Client: What is the target, and where does the binder sit?

Consultant: It is a myotubularin phosphatase domain-containing protein from Clostridia, possibly a single domain of it. The site is largely helical, with hydrophobic side chains bordered by acidic and polar ones.

Client: Here is the target sequence: MEQSYQISWYAPNFINMCIDNINDGELSGRIYHCYSKEPWKFTNILQLIELADDFFDKLEFPQASTSARSFTSTQFSCVDQLDKVRSPEDFIENRGQKGTFFLNVRYRQNSSWQGIVRWIEGNSTQQFVSVLELLKILSNALT

And the starting minibinder, 89 residues long: SMTLEEKIEDQLHIQVMGKVFKAYFPNASDEEIAQMVADVINGGTVPEKYDIFLFHLENSKLSEKRKALYLQLMKIILEFVAEQEAKAQ

Predicted complex (target, then binder):
Amino acid sequence: MEQSYQISWYAPNFINMCIDNINDGELSGRIYHCYSKEPWKFTNILQLIELADDFFDKLEFPQASTSARSFTSTQFSCVDQLDKVRSPEDFIENRGQKGTFFLNVRYRQNSSWQGIVRWIEGNSTQQFVSVLELLKILSNALT
Amino acid sequence: SMTLEEKIEDQLHIQVMGKVFKAYFPNASDEEIAQMVADVINGGTVPEKYDIFLFHLENSKLSEKRKALYLQLMKIILEFVAEQEAKAQ
């Protein structure tokens, strides 16, 4: 089985995810991407999921499942355009106090995510096919 | 004791339920929401928890996109809980 995937810093929706604190399963930290000069802070895991998912919606990348792109919907024109304001080189070296993960979400099917995550400190890269699987990868790395 | 994975799933469960109840009861205090969440999470069977969640989600003012996200997250969480309960036998 040939491994044909790697994290790309230049994917439009690339995220450097820095986990700074873990308190009884509650994760907090910062995410960095090319469309904000400041990191976006999160204080819990649902906030992290929502911040990233809203970011992907504003980019229109990756496309969500067909429900978000239905031609019978009046919402096709509501996607916001974001301006790229930094390059990955500006934030790729940021690290989380508990762990650092580079994230490529490649698809958003079935109202979930599919993609690749690289744990920087452990130097491992894994595929995931759902948000839950991504969380399992994070938990195993951060244990 | 619980693994980090189990703790993360528990926190996600609490957070999703809290968002849904707040969306359904926008005038409830944070303390009231937390108690409602605790009562559901600590009571009932997985099907009962799902039915309570689904009722409040469907009848909330959340966008259809947010409803779809929370629904998928809750399905995954409750499948995990059911698996852990079976293993504890």

Consultant: The binder meets the target through helices 1 and 4. Each step is compared with the best design so far, the reference. All structures and binding effects here are computed and would need confirming by experiment.

Client: Might you tell me if arginine in place of Ala68 makes this a weaker binder?

Consultant: Not weaker, just about equivalent in the prediction, so Ala68 stays. This helix 4 position trades a glancing contact with target Ser111 for one with target Thr66. Binder Lys65 gains a salt bridge to target Asp54, without evident benefit.

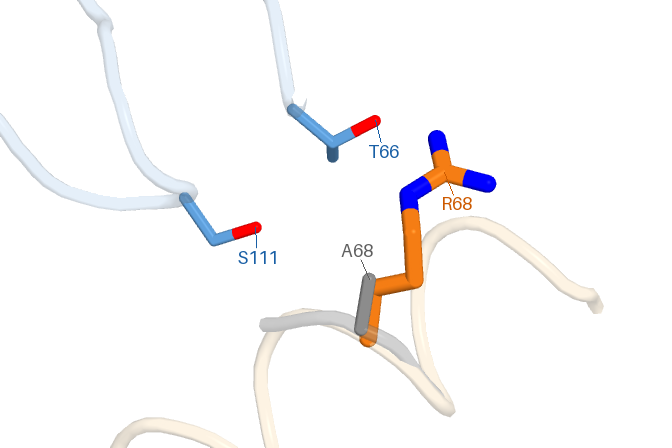
Arginine (orange) in place of Ala68 (gray), with target Thr66 and Ser111 in blue. Dashes in these pictures mark polar contacts in a single prediction; the text counts only contacts that most of the models share.

Client: Is threonine in place of Glu9 an upgrade?

Consultant: Yes, a predicted upgrade, and it becomes the reference. Neither side chain at this helix 1 position keeps contact with the target. Binder Lys65 gains a salt bridge to target Asp54, while binder Lys19 loses its bridge to target Glu50 and binder Leu73 leaves target Val131. These mixed shifts don't explain the gain.

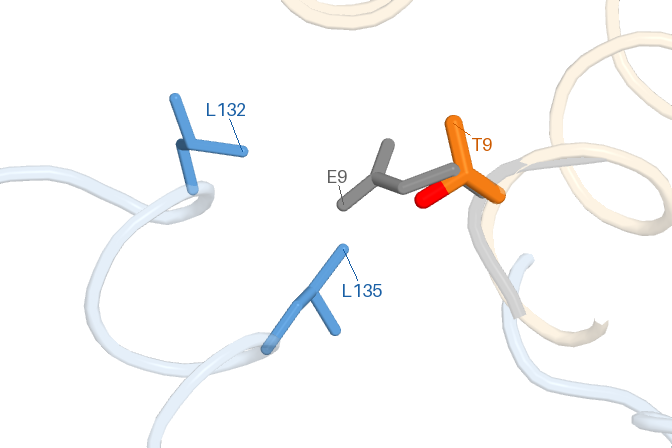
Threonine in place of Glu9, with target Leu132 and Leu135.

Client: Does glutamine in place of Leu4 compromise recognition of the target?

Consultant: Yes, predicted recognition is severely compromised. Leu4, early in helix 1, rests against target Ser139 and Leu142, whereas the variant cannot be placed reliably. A polar amide is probably a poor substitute for leucine's hydrophobic surface.

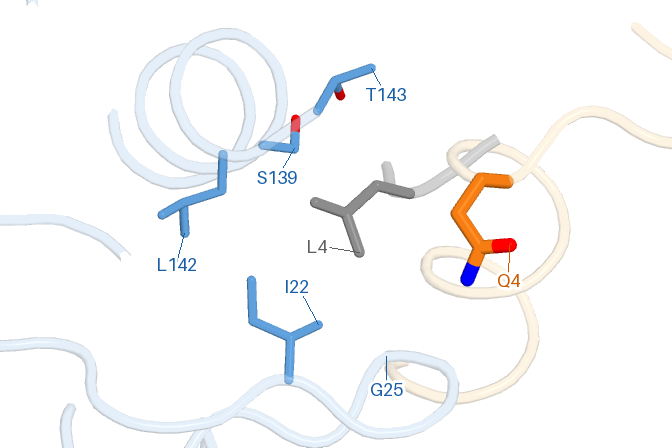
Glutamine in place of Leu4, overlaid on the reference pose, with target Ser139 and Leu142.

Client: Is the variant with glycine in place of Lys7 going to bind worse?

Consultant: Yes, far worse, as modelled. Lys7 in helix 1 lies along target Asp24 and forms a salt bridge with it; glycine only grazes target Asp24 and Gly25. Losing the charge pair is a likely cause, and glycine may also loosen the helix.

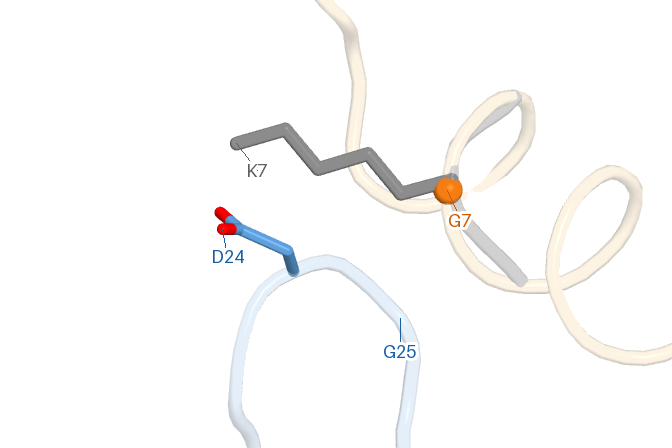
Glycine in place of Lys7, with target Asp24 and Gly25.

Client: Is isoleucine in place of Arg66 expected to enhance or reduce affinity?

Consultant: It is expected to reduce it sharply. From helix 4, Arg66 leans on target Glu50 and forms salt bridges with it and target Asp54. Isoleucine holds no lasting contact and has no charge to offer this acidic patch. New packing of binder Tyr70 against Glu50 apparently cannot compensate.

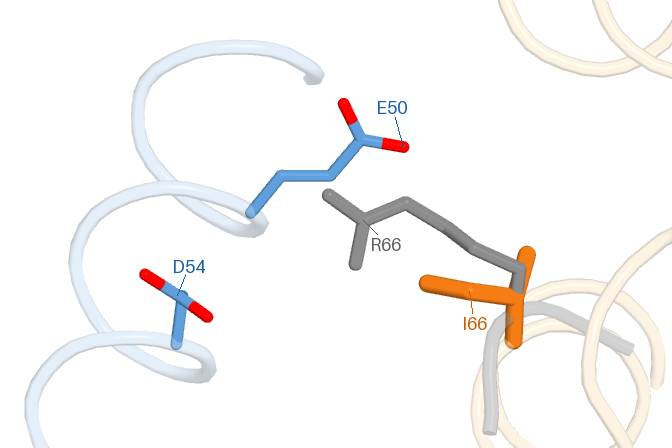
Isoleucine in place of Arg66, with target Glu50 and Asp54.

Client: May I ask whether arginine in place of Ala68, now alongside Thr9, makes the design bind less or more avidly than the reference?

Consultant: More avidly, by prediction, so the reference now carries Thr9 and Arg68. Neither alanine nor arginine steadily touches the target here, so the contacts leave the gain unexplained. The same change is neutral in the starting design, which suggests that background can matter.

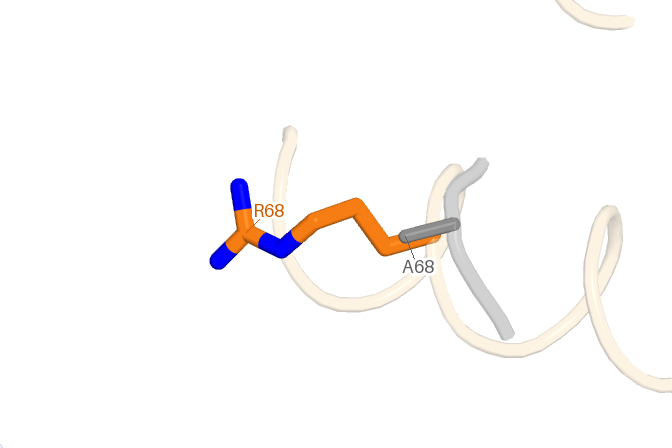
Arginine in place of Ala68, with no target residue near enough to draw.

Client: I was wondering whether isoleucine in place of Gln11 makes this a weaker binder.

Consultant: Yes, a much weaker one in the prediction. Both side chains reach from helix 1 to target Gly25 and Glu26. Binder Gln72 gains contact with target Ser112, but binder Gln15 loses its hydrogen bond to the backbone of target Leu46. That loss may contribute, and a branched hydrophobe may suit this polar edge poorly.

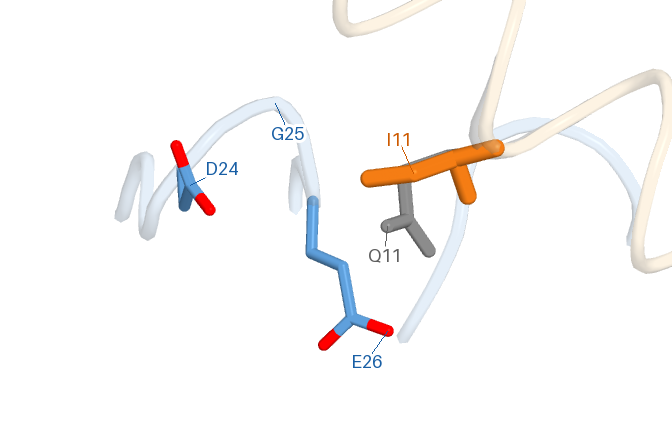
Isoleucine in place of Gln11, with target Asp24, Gly25 and Glu26.

Client: Is alanine in place of Leu4 an upgrade?

Consultant: No, a large predicted downgrade. Leucine's packing against target Ser139 and Leu142 gives way to a complex of uncertain arrangement. Alanine is nonpolar and favors helices, so the position seems to need reach as well.

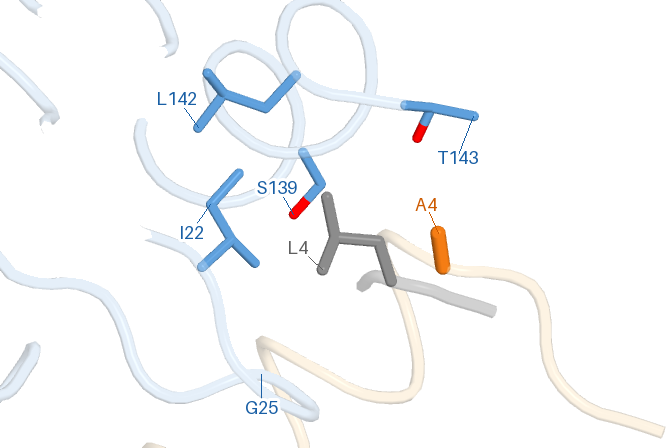
Alanine in place of Leu4, overlaid on the reference pose, with target Ser139 and Leu142.

Client: With Arg68 present, does isoleucine in place of Arg66 compromise recognition?

Consultant: Yes, computed recognition is compromised. In this reference, Arg66 lies against target Glu50 and pairs with target Asp54, while isoleucine merely brushes Glu50. The penalty is milder than before, but again points to the missing positive charge.

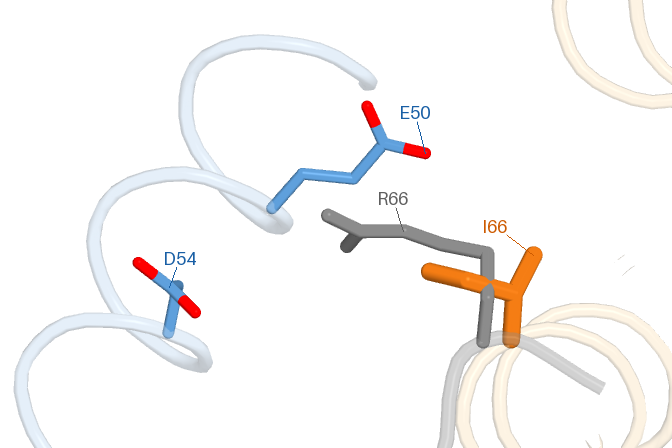
Isoleucine in place of Arg66, with target Glu50 and Asp54.

Client: Is the variant with phenylalanine in place of Leu69 going to bind worse?

Consultant: Yes, worse, as predicted. Leu69 in helix 4 only skims target Ile49, Glu50 and Asp53. The ring settles against Ile49, but binder Leu12 and Leu73 lose their hold on that residue, so it may be displacing its neighbors. Binder Lys65 also nears the like charge of target Arg108. A salt bridge from binder Lys19 to target Glu50 and packing of binder Arg68 against target Thr66 seem insufficient to offset this.

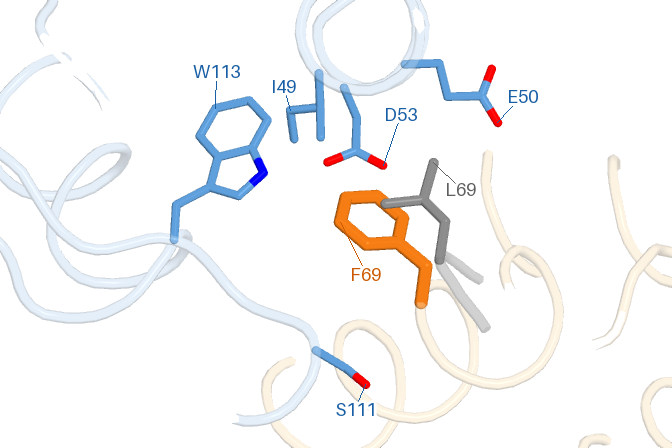
Phenylalanine in place of Leu69, with target Ile49, Glu50 and Asp53.

Client: On the present reference, is glutamine in place of Leu4 expected to be affinity-enhancing or affinity-reducing?

Consultant: Expected to be strongly reducing. Leucine again meets target Ser139 and Leu142, and glutamine again leaves no trustworthy model of the complex. Binder Arg68 does not appear to relax the need for a hydrophobic side chain here.

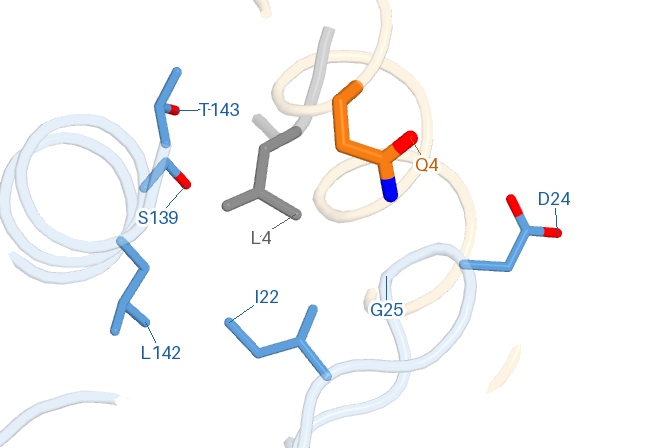
Glutamine in place of Leu4, overlaid on the reference pose, with target Ile22, Ser139 and Leu142.

Client: May I ask whether the variant with serine in place of Leu4 binds less or more avidly?

Consultant: Far less avidly, by prediction, and its position on the target is unresolved. Serine is both short and polar, so it plausibly combines the shortcomings of alanine and glutamine beside target Ser139 and Leu142.

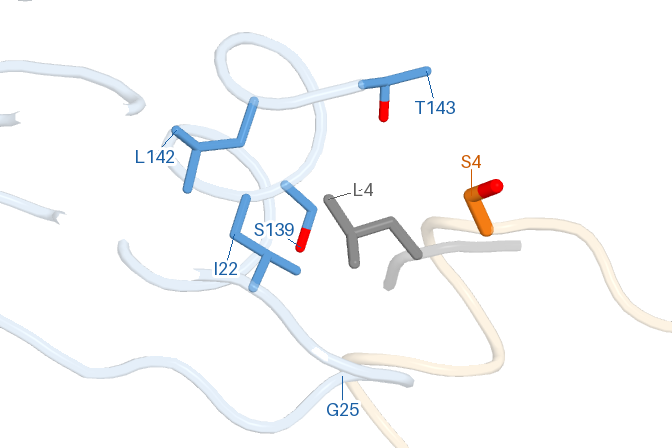
Serine in place of Leu4, overlaid on the reference pose, with target Ser139 and Leu142.

Client: Might you tell me if glutamate in place of Ile76 makes this a weaker binder?

Consultant: Not weaker; predicted to be stronger, in fact, and Glu76 joins the reference. Isoleucine in helix 4 simply rests on target Leu132. Glutamate keeps that contact and adds hydrogen bonds to target Ser112 and the Leu132 backbone, so its carboxylate probably satisfies polar groups that isoleucine cannot. Elsewhere, binder Ile8 and Leu69 gain packing against target Leu135 and Ile49 respectively, and binder Lys19 regains its salt bridge to target Glu50.

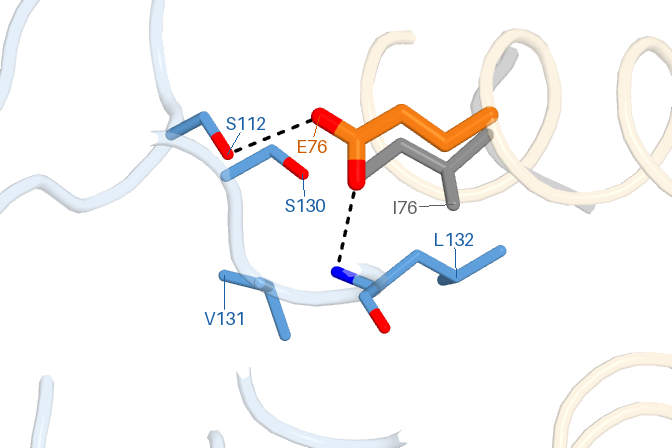
Glutamate in place of Ile76, with target Ser112, Ser130, Val131 and Leu132.

Client: Is arginine in place of Gln72 an upgrade?

Consultant: No, more of a sidegrade in the prediction, so Gln72 stays. Either side chain extends from helix 4 to target Ser111, and the added charge finds no new partner.

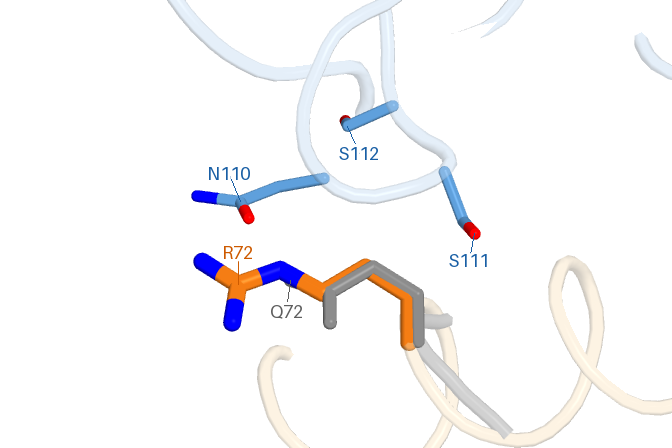
Arginine in place of Gln72, with target Asn110, Ser111 and Ser112.

Client: Does tryptophan in place of Val16 compromise recognition?

Consultant: Yes, modelled recognition suffers greatly. Val16 in helix 1 fits against target Leu46, while the variant has no dependable docking arrangement. The indole ring is probably too bulky for the space valine occupies.

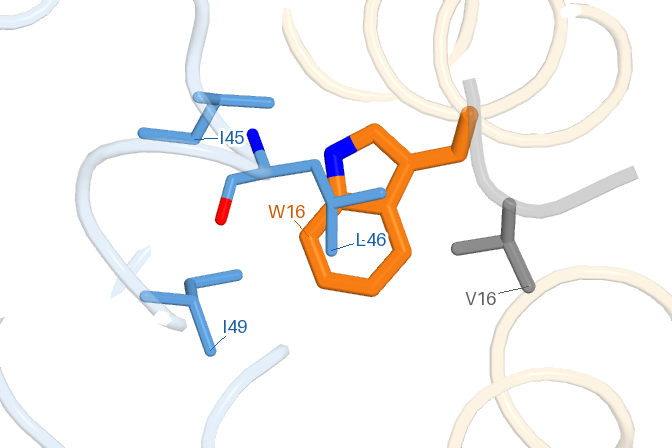
Tryptophan in place of Val16, overlaid on the reference pose, with target Ile45, Leu46 and Ile49.

Client: Is the variant with serine in place of Thr45 going to bind worse?

Consultant: No, about equally, as computed, and the reference keeps Thr45. This binder loop position makes no lasting target contact with either side chain. Binder Gln72 picks up contact with target Ser112, to no clear effect.

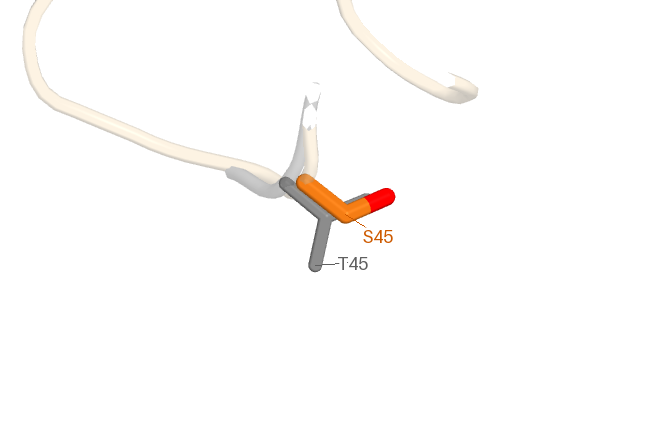
Serine in place of Thr45, with no target residue near enough to draw.

Client: Which design comes out best overall?

Consultant: The one with threonine in place of Glu9, arginine in place of Ala68 and glutamate in place of Ile76. It is predicted to bind far better than the start, and its interface is modelled with confidence.

Its sequence is: SMTLEEKITDQLHIQVMGKVFKAYFPNASDEEIAQMVADVINGGTVPEKYDIFLFHLENSKLSEKRKRLYLQLMKEILEFVAEQEAKAQ

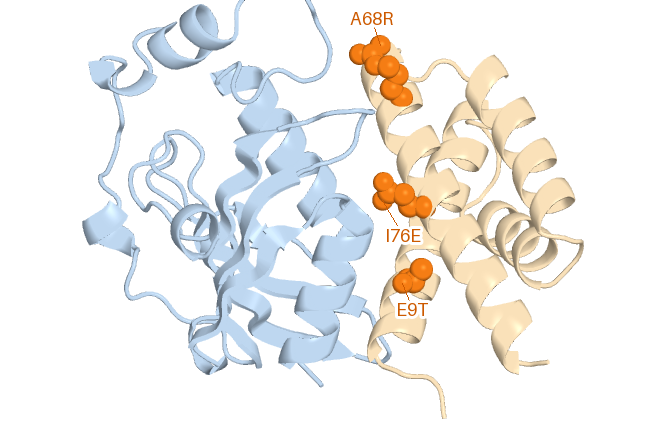
The whole final complex, with the target pale blue, the binder pale orange, and binder Thr9, Arg68 and Glu76 as orange spheres.

Client: So what does this target want from a binder?

Consultant: The predictions favor well-fitted hydrophobic residues with polar partners around them. On binder helix 1, that means leucine at position 4 against target Ser139 and Leu142, lysine at 7 for target Asp24, glutamine at 11 beside target Gly25 and Glu26, and compact valine at 16 against target Leu46. Binder Ile8, Leu12, Gln15, Tyr70 and Leu73 also line the interface, though no step tests them.

On helix 4, they favor arginine at 66 for target Glu50 and Asp54, leucine over phenylalanine at 69, and glutamate at 76 to accept hydrogen bonds from target Ser112 and the Leu132 backbone. Position 72 takes glutamine or arginine, while Thr9, and Arg68 alongside it, help without steady contact. The predictions argue against small or polar residues at binder position 4, glycine at 7, isoleucine at 11 or 66, and bulky rings at 16 or 69.